Designing a minibinder against a putative quinol monooxygenase

The target is a putative quinol monooxygenase from Exiguobacterium.

Target sequence: MDQFGVLTHYKCTVNDHEALFQVLDELKQLVLEQSECMLYTINVSDKQLDAIFTYEIWSSEAAYQNSLSHELQKFVPLAPSLPVVVVEETNTFRVHM

Starting binder: NPMSYADQRALMIALLAIAVEGVADPGYDPRAAIKEVFRQLYRGSGVTEEQIDEIASGALEWVRELGEERERRQRRRQ

A model of the two together, with the target as the first chain:
């Protein structure tokens, strides 16, 4: 049974990933409330102080794509067009376990 | 229709950053920050300032609840 993996590279505009880590830790708590999120790791680099990598494993791609929709539907009635945080790269995979 | 995954994460991260800053700095005004997030999000869409105020009020309550929960977790760990 294949699971859905997501590797995300977040880049800060400053050379200090502590504030970004705190924010990602809150996001982690929120998504881990869902049983479909099987793993969420936040990986800080001691070589790139402006970067954090997250790795997520979800039971399905659909669970991942809908992971925040319940929270956002409470106050976002219209489709937006702009991101507010720089995400350098997101890669997705089929996970063989 | 729903936002793309990247837009959902970006918006949630922006709101969580406001929640974290609100706990760290008692002089911080999360309403003004949240309104600016939604002004940028809906720029050029025809959404009025009154509509932005309504959306921001809902998001502000959500941000405040997260800030209170974060404080409870920190107190429990100390």
């Amino acid at each position: 049974m294949d699971q859905f993996g997501v590797l995300t590279h977040y880049k800060c505009t400053v050379n200090d990933h502590e504030a970004l880590f705190q924010v990602l830790d809150e996001l982690k708590q929120l998504v881990l409330e869902q049983s479909e999120c099987m793993l969420y790791t936040i990986n800080v680099s001691d070589k790139q102080l402006d970067a954090i990598f997250t790795y997520e494993i979800w039971s399905s791609e659909a669970a991942y794509q809908n992971s925040l929709s319940h929270e956002l539907q409470k106050f976002v009635p219209l489709a937006p067009s702009l991101p507010v945080v720089v995400v350098e790269e997101t890669n997705t995979f089929r996970v063989h376990m | 229709n729903p936002m793309s995954y990247a837009d959902q994460r970006a918006l949630m991260i922006a709101l969580l950053a406001i929640a974290v800053e609100g706990v760290a700095d008692p002089g911080y005004d999360p309403r003004a920050a949240i309104k600016e997030v939604f002004r940028q999000l809906y720029r050029g869409s025809g959404v009025t300032e009154e509509q932005i105020d309504e959306i921001a009020s809902g998001a502000l309550e959500w941000v405040r609840e997260l800030g209170e929960e974060r404080e409870r977790r920190q107190r429990r760990r100390q």

All structures and binding effects described here are computed, and however plausible, none has been measured.

1. Q: On the binder's first helix, Gln8 hydrogen-bonds to target Gln65's backbone, while Arg9 forms a salt bridge with target Glu56. What follows from changing glutamine 8 to phenylalanine and arginine 9 to valine?

A: Predicted binding is reduced, and the start remains the incumbent, the best design so far. The mutant cannot be placed reliably. Losing polar anchors may be responsible, but neither replacement is tested alone here.

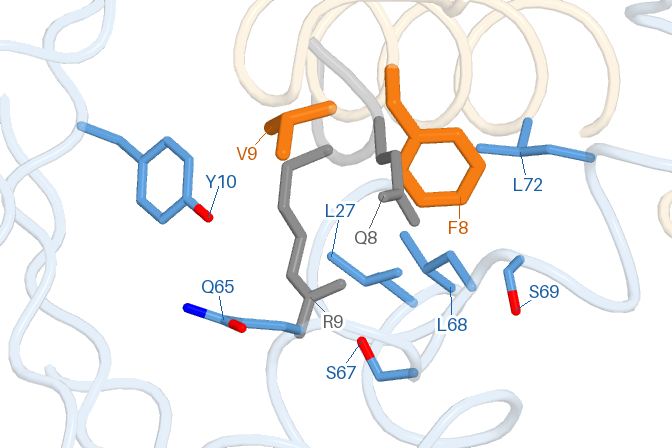
Replacements at 8 and 9, overlaid on the earlier pose near target Gln65, Ser67 and Leu68, with old side chains gray, new ones orange and target residues blue. Throughout, dashed lines are the polar contacts of just the one model drawn; the text goes by what most predictions agree on, which may be fewer bonds.

2. Q: Also on the first helix, Asp7 grazes target Pro80 and Leu82, and Leu15 rests against target Phe75. What about aspartate 7 to asparagine with leucine 15 to alanine?

A: The calculation disfavors the pair and yields no trustworthy placement. Shortening Leu15 may remove useful hydrophobic contact, though the lost charge could also matter.

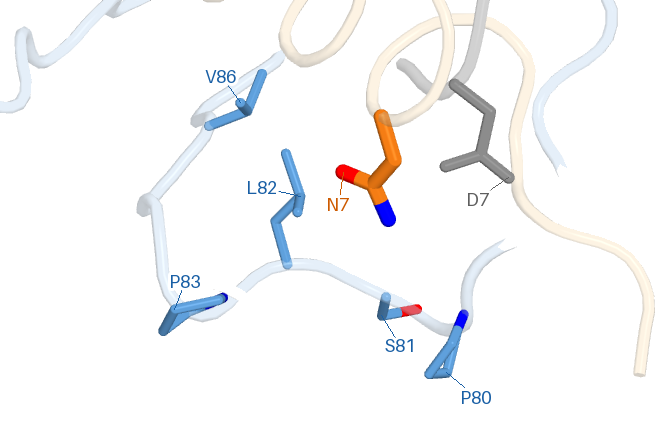
Aspartate 7 to asparagine, near target Pro80 and Leu82.

3. Q: Ala17, on the first helix, only just reaches target Val23. How does alanine 17 to arginine fare?

A: It comes out far ahead in the prediction and becomes the incumbent. Arg17 lies against Val23 and forms a salt bridge with target Asp16. Arginine probably suits this spot because its hydrocarbon stem covers the valine while its positive tip reaches the acid.

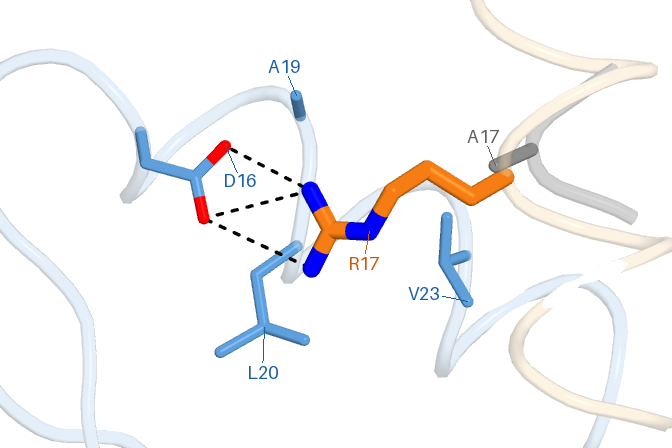
Alanine 17 to arginine, near target Asp16 and Val23.

4. Q: Second-helix Val37 brushes target Val84, and third-helix Ala59 meets target Phe75. What happens with valine 37 to leucine and alanine 59 to valine?

A: Together they are expected to hurt. Both larger side chains contact those same partners, but binder Leu15 loses Phe75. The added bulk may disturb neighboring packing.

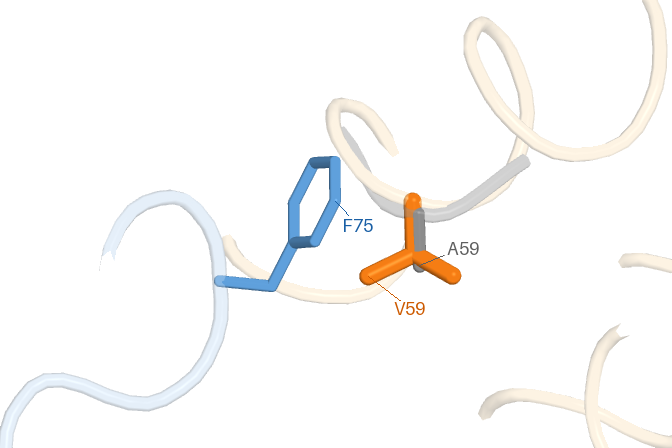
Alanine 59 to valine, beside target Phe75.

5. Q: The backbone of binder loop residue Arg43 hydrogen-bonds to target Ser81, while third-helix Arg70 pairs with target Glu26 and hydrogen-bonds to Gln22. What of arginine 43 to proline with arginine 70 to methionine?

A: This mutant is less likely to bind, by the model. Pro43 has no lasting target contact, and Met70 touches Glu26 without a complementary charge. Either loss could account for the result.

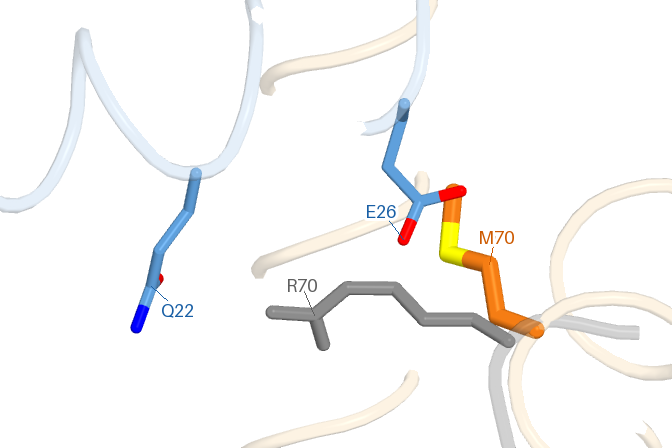
Arginine 70 to methionine, near target Gln22 and Glu26.

6. Q: Binder Gln8 now hydrogen-bonds to target Ser69's backbone, and binder Leu15 still meets target Phe75. Where do glutamine 8 to isoleucine and leucine 15 to valine lead?

A: Predicted binding is greatly reduced, with no dependable arrangement to inspect. Both new side chains branch near the backbone, which may strain the helix, and isoleucine cannot supply glutamine's hydrogen bond.

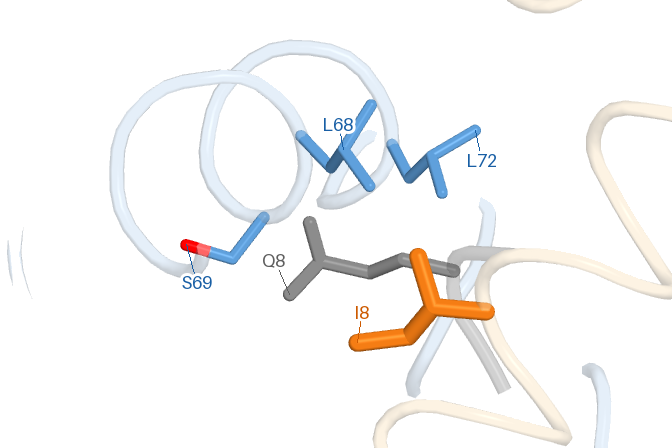
Glutamine 8 to isoleucine, near target Leu68, Ser69 and Leu72.

7. Q: Binder Gln8 also nestles against target Ser69 and Leu72. What does glutamine 8 to phenylalanine do alone?

A: The calculation strongly disfavors it and leaves the binder's position uncertain. A wholly nonpolar ring may sit poorly beside the target's polar backbone, at least in this incumbent.

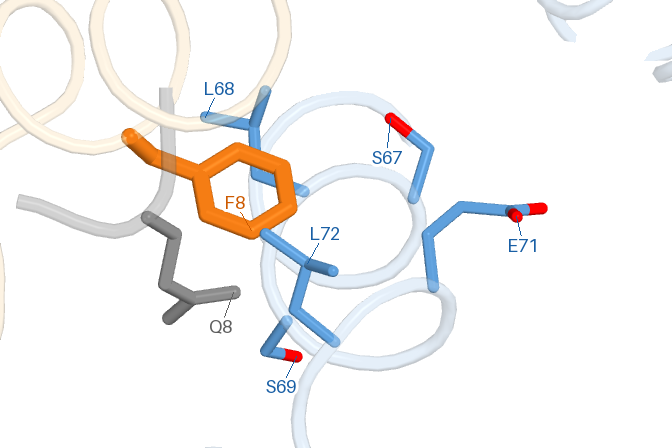
Glutamine 8 to phenylalanine, near target Ser69 and Leu72.

8. Q: Early in the first helix, Tyr5 covers target Tyr64, Gln65 and Leu68, and Asp7 touches target Pro83. How about tyrosine 5 to alanine with aspartate 7 to alanine?

A: Predicted binding is improved, and both replacements enter the incumbent. Ala5 still touches Tyr64 and Gln65, hydrogen-bonding to the latter through its own backbone, while Ala7 grazes target Val86. Binder Gln8 gains hydrogen bonds to the backbone of Gln65 and Leu68. Small, helix-favoring alanines may let this end settle better, although neither earns separate credit.

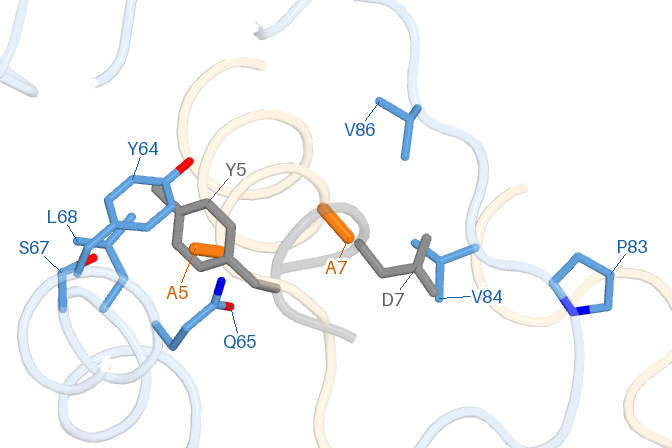
Alanine replacements at 5 and 7, near target Tyr64, Gln65 and Pro83.

9. Q: Phe38, on the second helix, lies against target Phe75 and Val76. What is the effect of phenylalanine 38 to glutamate?

A: The mutant falls far behind in the prediction. Glu38 still meets Phe75 but loses Val76, and the binder shifts. Putting a charge against this hydrophobic patch is probably costly.

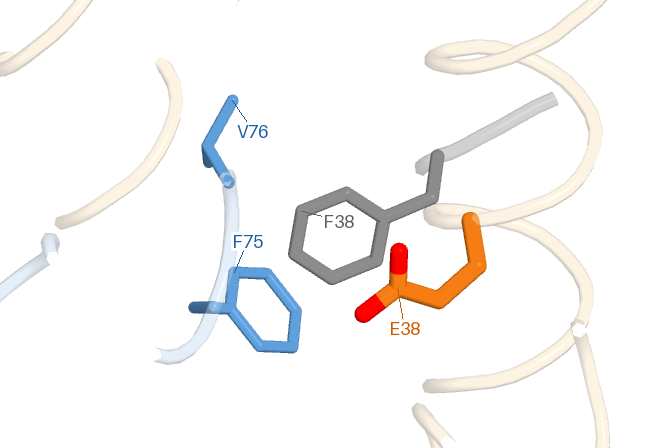
Phenylalanine 38 to glutamate, near target Phe75 and Val76.

10. Q: Met3, in the binder's opening loop, touches target Pro80. What comes of methionine 3 to tyrosine?

A: It is expected to hurt. Tyr3 contacts target Val84 instead, suggesting that the rigid ring fits less well by Pro80 than flexible methionine does.

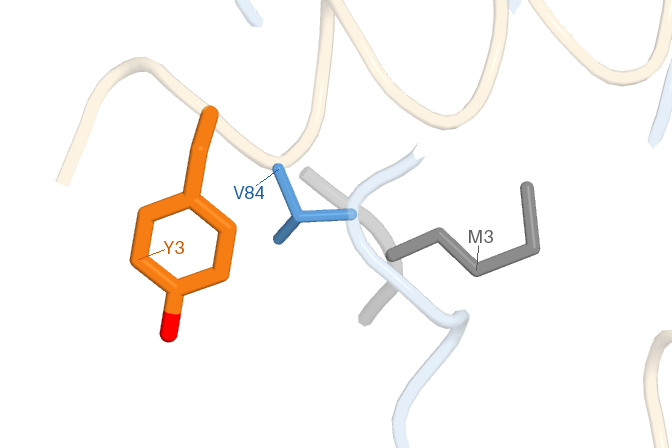
Methionine 3 to tyrosine near target Val84, with the old binder overlaid on the new pose.

11. Q: First-helix Ile13 sits among target Tyr10, Val23, Leu24 and Leu27, and binder Ala59 meets target Phe75. What about isoleucine 13 to valine with alanine 59 to tyrosine?

A: Predicted binding is essentially unchanged, so the incumbent stays. Val13 retains only Val23, while Tyr59 spreads over target Leu72, Phe75 and Val76 and hydrogen-bonds to Leu72's backbone. A loss and a gain may cancel.

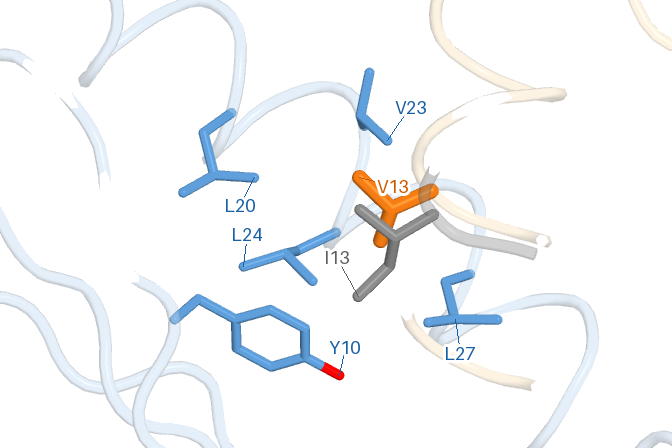
Isoleucine 13 to valine, near target Tyr10, Val23, Leu24 and Leu27.

12. Q: Binder Arg17 pairs with target Asp16, and third-helix Gln51 skims target Leu78. How do arginine 17 to glutamate and glutamine 51 to arginine fare?

A: By the model, the mutant is less likely to bind. Glu17 keeps target Val23 but loses the salt bridge, and Arg51 merely brushes target Pro77. Reversing the charge near Asp16 seems the likelier cause.

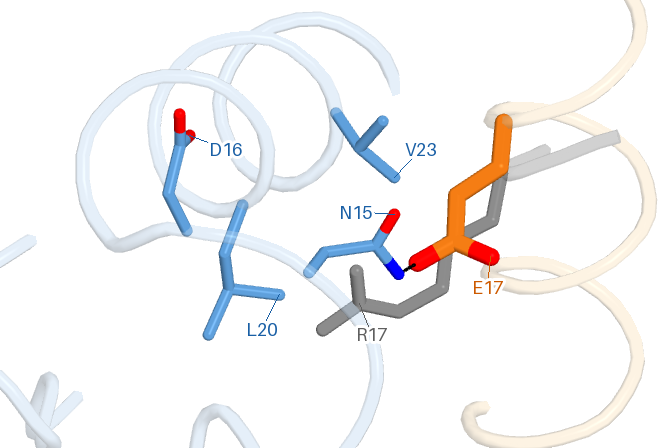
Arginine 17 to glutamate, near target Asp16 and Val23.

13. Q: Binder Gln8 now hydrogen-bonds to the target backbone at Gln65, Leu68 and Ser69. What happens with glutamine 8 to tyrosine?

A: It comes out about level in the prediction and is not kept. Tyr8 rests against target Ser69 and Leu72 without those bonds, so they appear dispensable here. The contacts do not explain the contrast with phenylalanine; tyrosine's hydroxyl or the changed incumbent could matter.

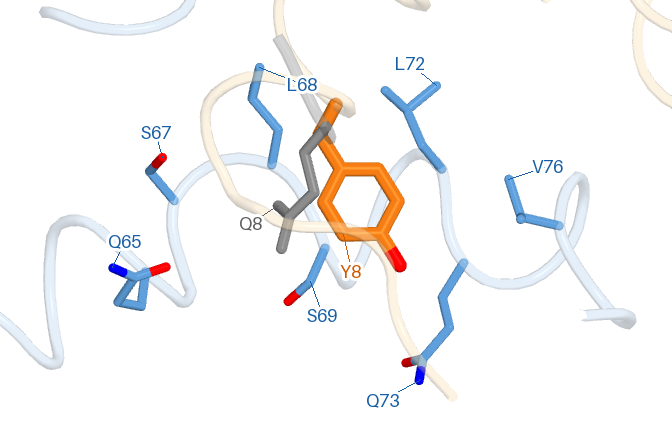
Glutamine 8 to tyrosine, near target Gln65, Ser69 and Leu72.

14. Q: Gly58, on the third helix, scarcely reaches target Phe75. What does glycine 58 to glutamate do?

A: The calculation shows no real preference, and glycine stays. Glu58 leans on Phe75, while binder Tyr42 moves its hydrogen bond from target Leu78's backbone to Phe75's, perhaps an even trade.

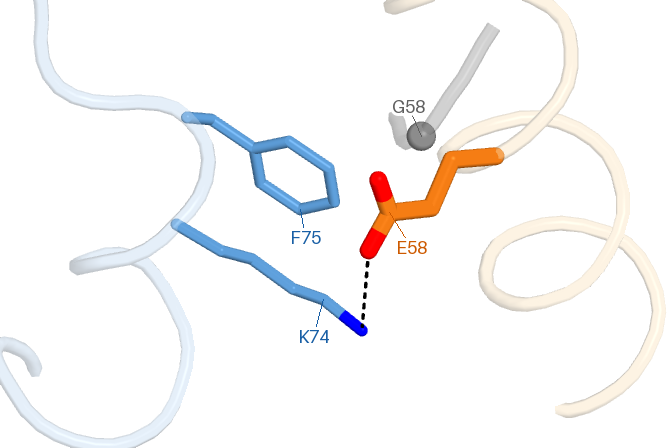
Glycine 58 to glutamate, near target Lys74 and Phe75.

15. Q: Binder Arg17 combines contact with target Val23 and a salt bridge to Asp16. What of arginine 17 to methionine?

A: Predicted binding is reduced. Met17 touches target Asp16, Ala19, Leu20 and Val23, yet this broader packing apparently cannot make up for the charge pairing.

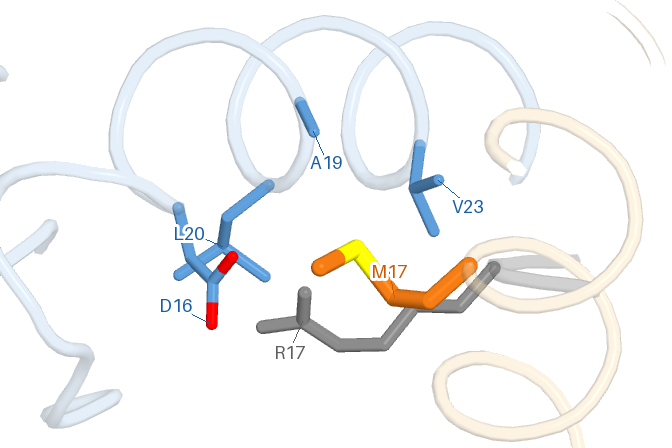
Arginine 17 to methionine, near target Asp16, Ala19, Leu20 and Val23.

16. Q: Third-helix Ser57 makes no consistent contact with the target. How does serine 57 to aspartate fare?

A: It is expected to make little difference, and the incumbent stands. Asp57 also finds no steady partner, which probably explains the indifference.

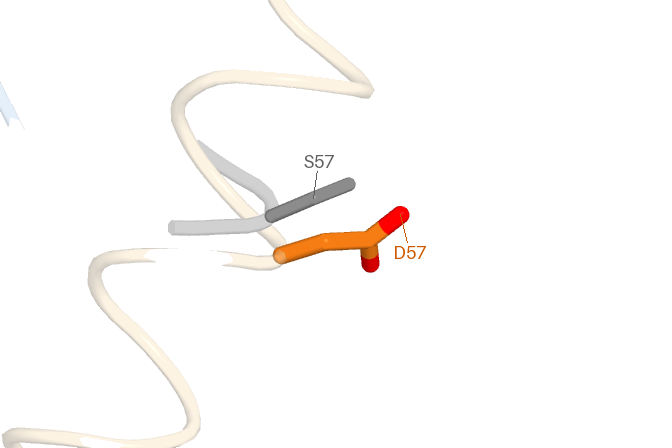
Serine 57 to aspartate, with no target residue near enough to draw.

17. Q: Binder Ile13 occupies the hydrophobic patch of target Tyr10, Val23, Leu24 and Leu27. What follows from isoleucine 13 to phenylalanine?

A: The mutant is much less likely to bind, by the model. Phe13 reaches target Leu20 but loses Leu27, and binder Leu16 parts from Val23. The ring is plausibly too bulky or too flat for this space.

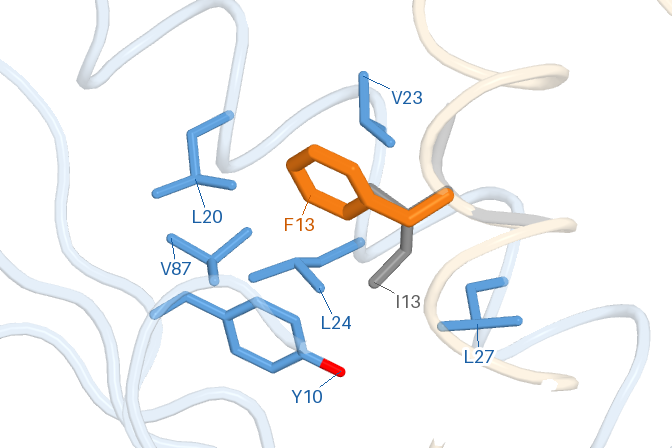
Isoleucine 13 to phenylalanine, near target Tyr10, Leu20, Val23 and Leu27.

18. Q: Third-helix Trp62 touches target Leu30 and Phe75 and hydrogen-bonds to Glu71. What about tryptophan 62 to tyrosine?

A: The calculation favors it, making it the incumbent. Tyr62 keeps Phe75 and the hydrogen bond and now also lies against Glu71, while binder Leu66 takes over Leu30. The smaller ring may let the helix sit more snugly.

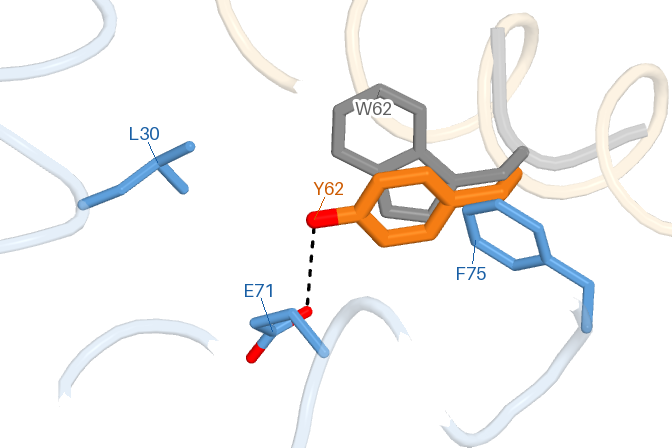
Tryptophan 62 to tyrosine, near target Leu30, Glu71 and Phe75.

The best design overall is mutant 18, which carries Ala5, Ala7, Arg17 and Tyr62 and comes out far ahead of the start in the prediction.

Final binder: NPMSAAAQRALMIALLRIAVEGVADPGYDPRAAIKEVFRQLYRGSGVTEEQIDEIASGALEYVRELGEERERRQRRRQ

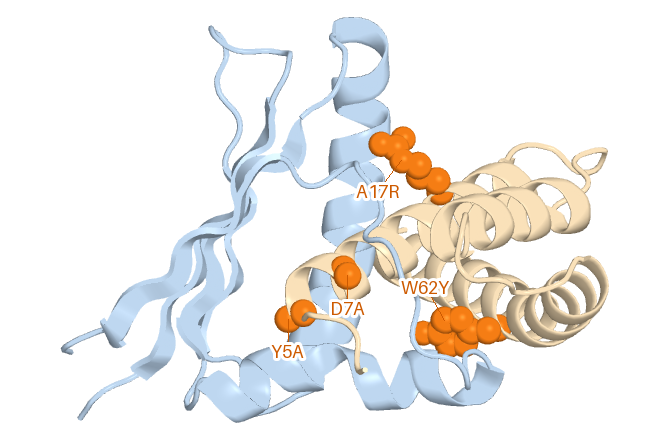
The final complex, with the target pale blue, the binder pale orange and side chains that differ from the start as orange spheres.

What, then, does this target want from a binder? The predictions favor a well-fitted hydrophobic center. Binder Ile13, with Met12 and Leu16, covers the target surface around Val23 and Leu27, while binder Leu15 and Phe38 gather at target Phe75. Tyrosine at binder position 62 adds a ring there and a hydrogen bond to target Glu71.

Around that center they favor complementary charges, most clearly binder Arg17 against target Asp16. Binder Arg9 pairs with target Glu56, and binder Arg70 and Arg73 with target Glu26, though none of these is tested alone. Near the binder's beginning, they favor methionine at 3, alanines together at 5 and 7, and glutamine at 8, where tyrosine is also tolerated.

The predictions argue against phenylalanine at binder positions 8 or 13, glutamate at 38, tyrosine at 3, and giving up the positive charge at 17, even for broader packing.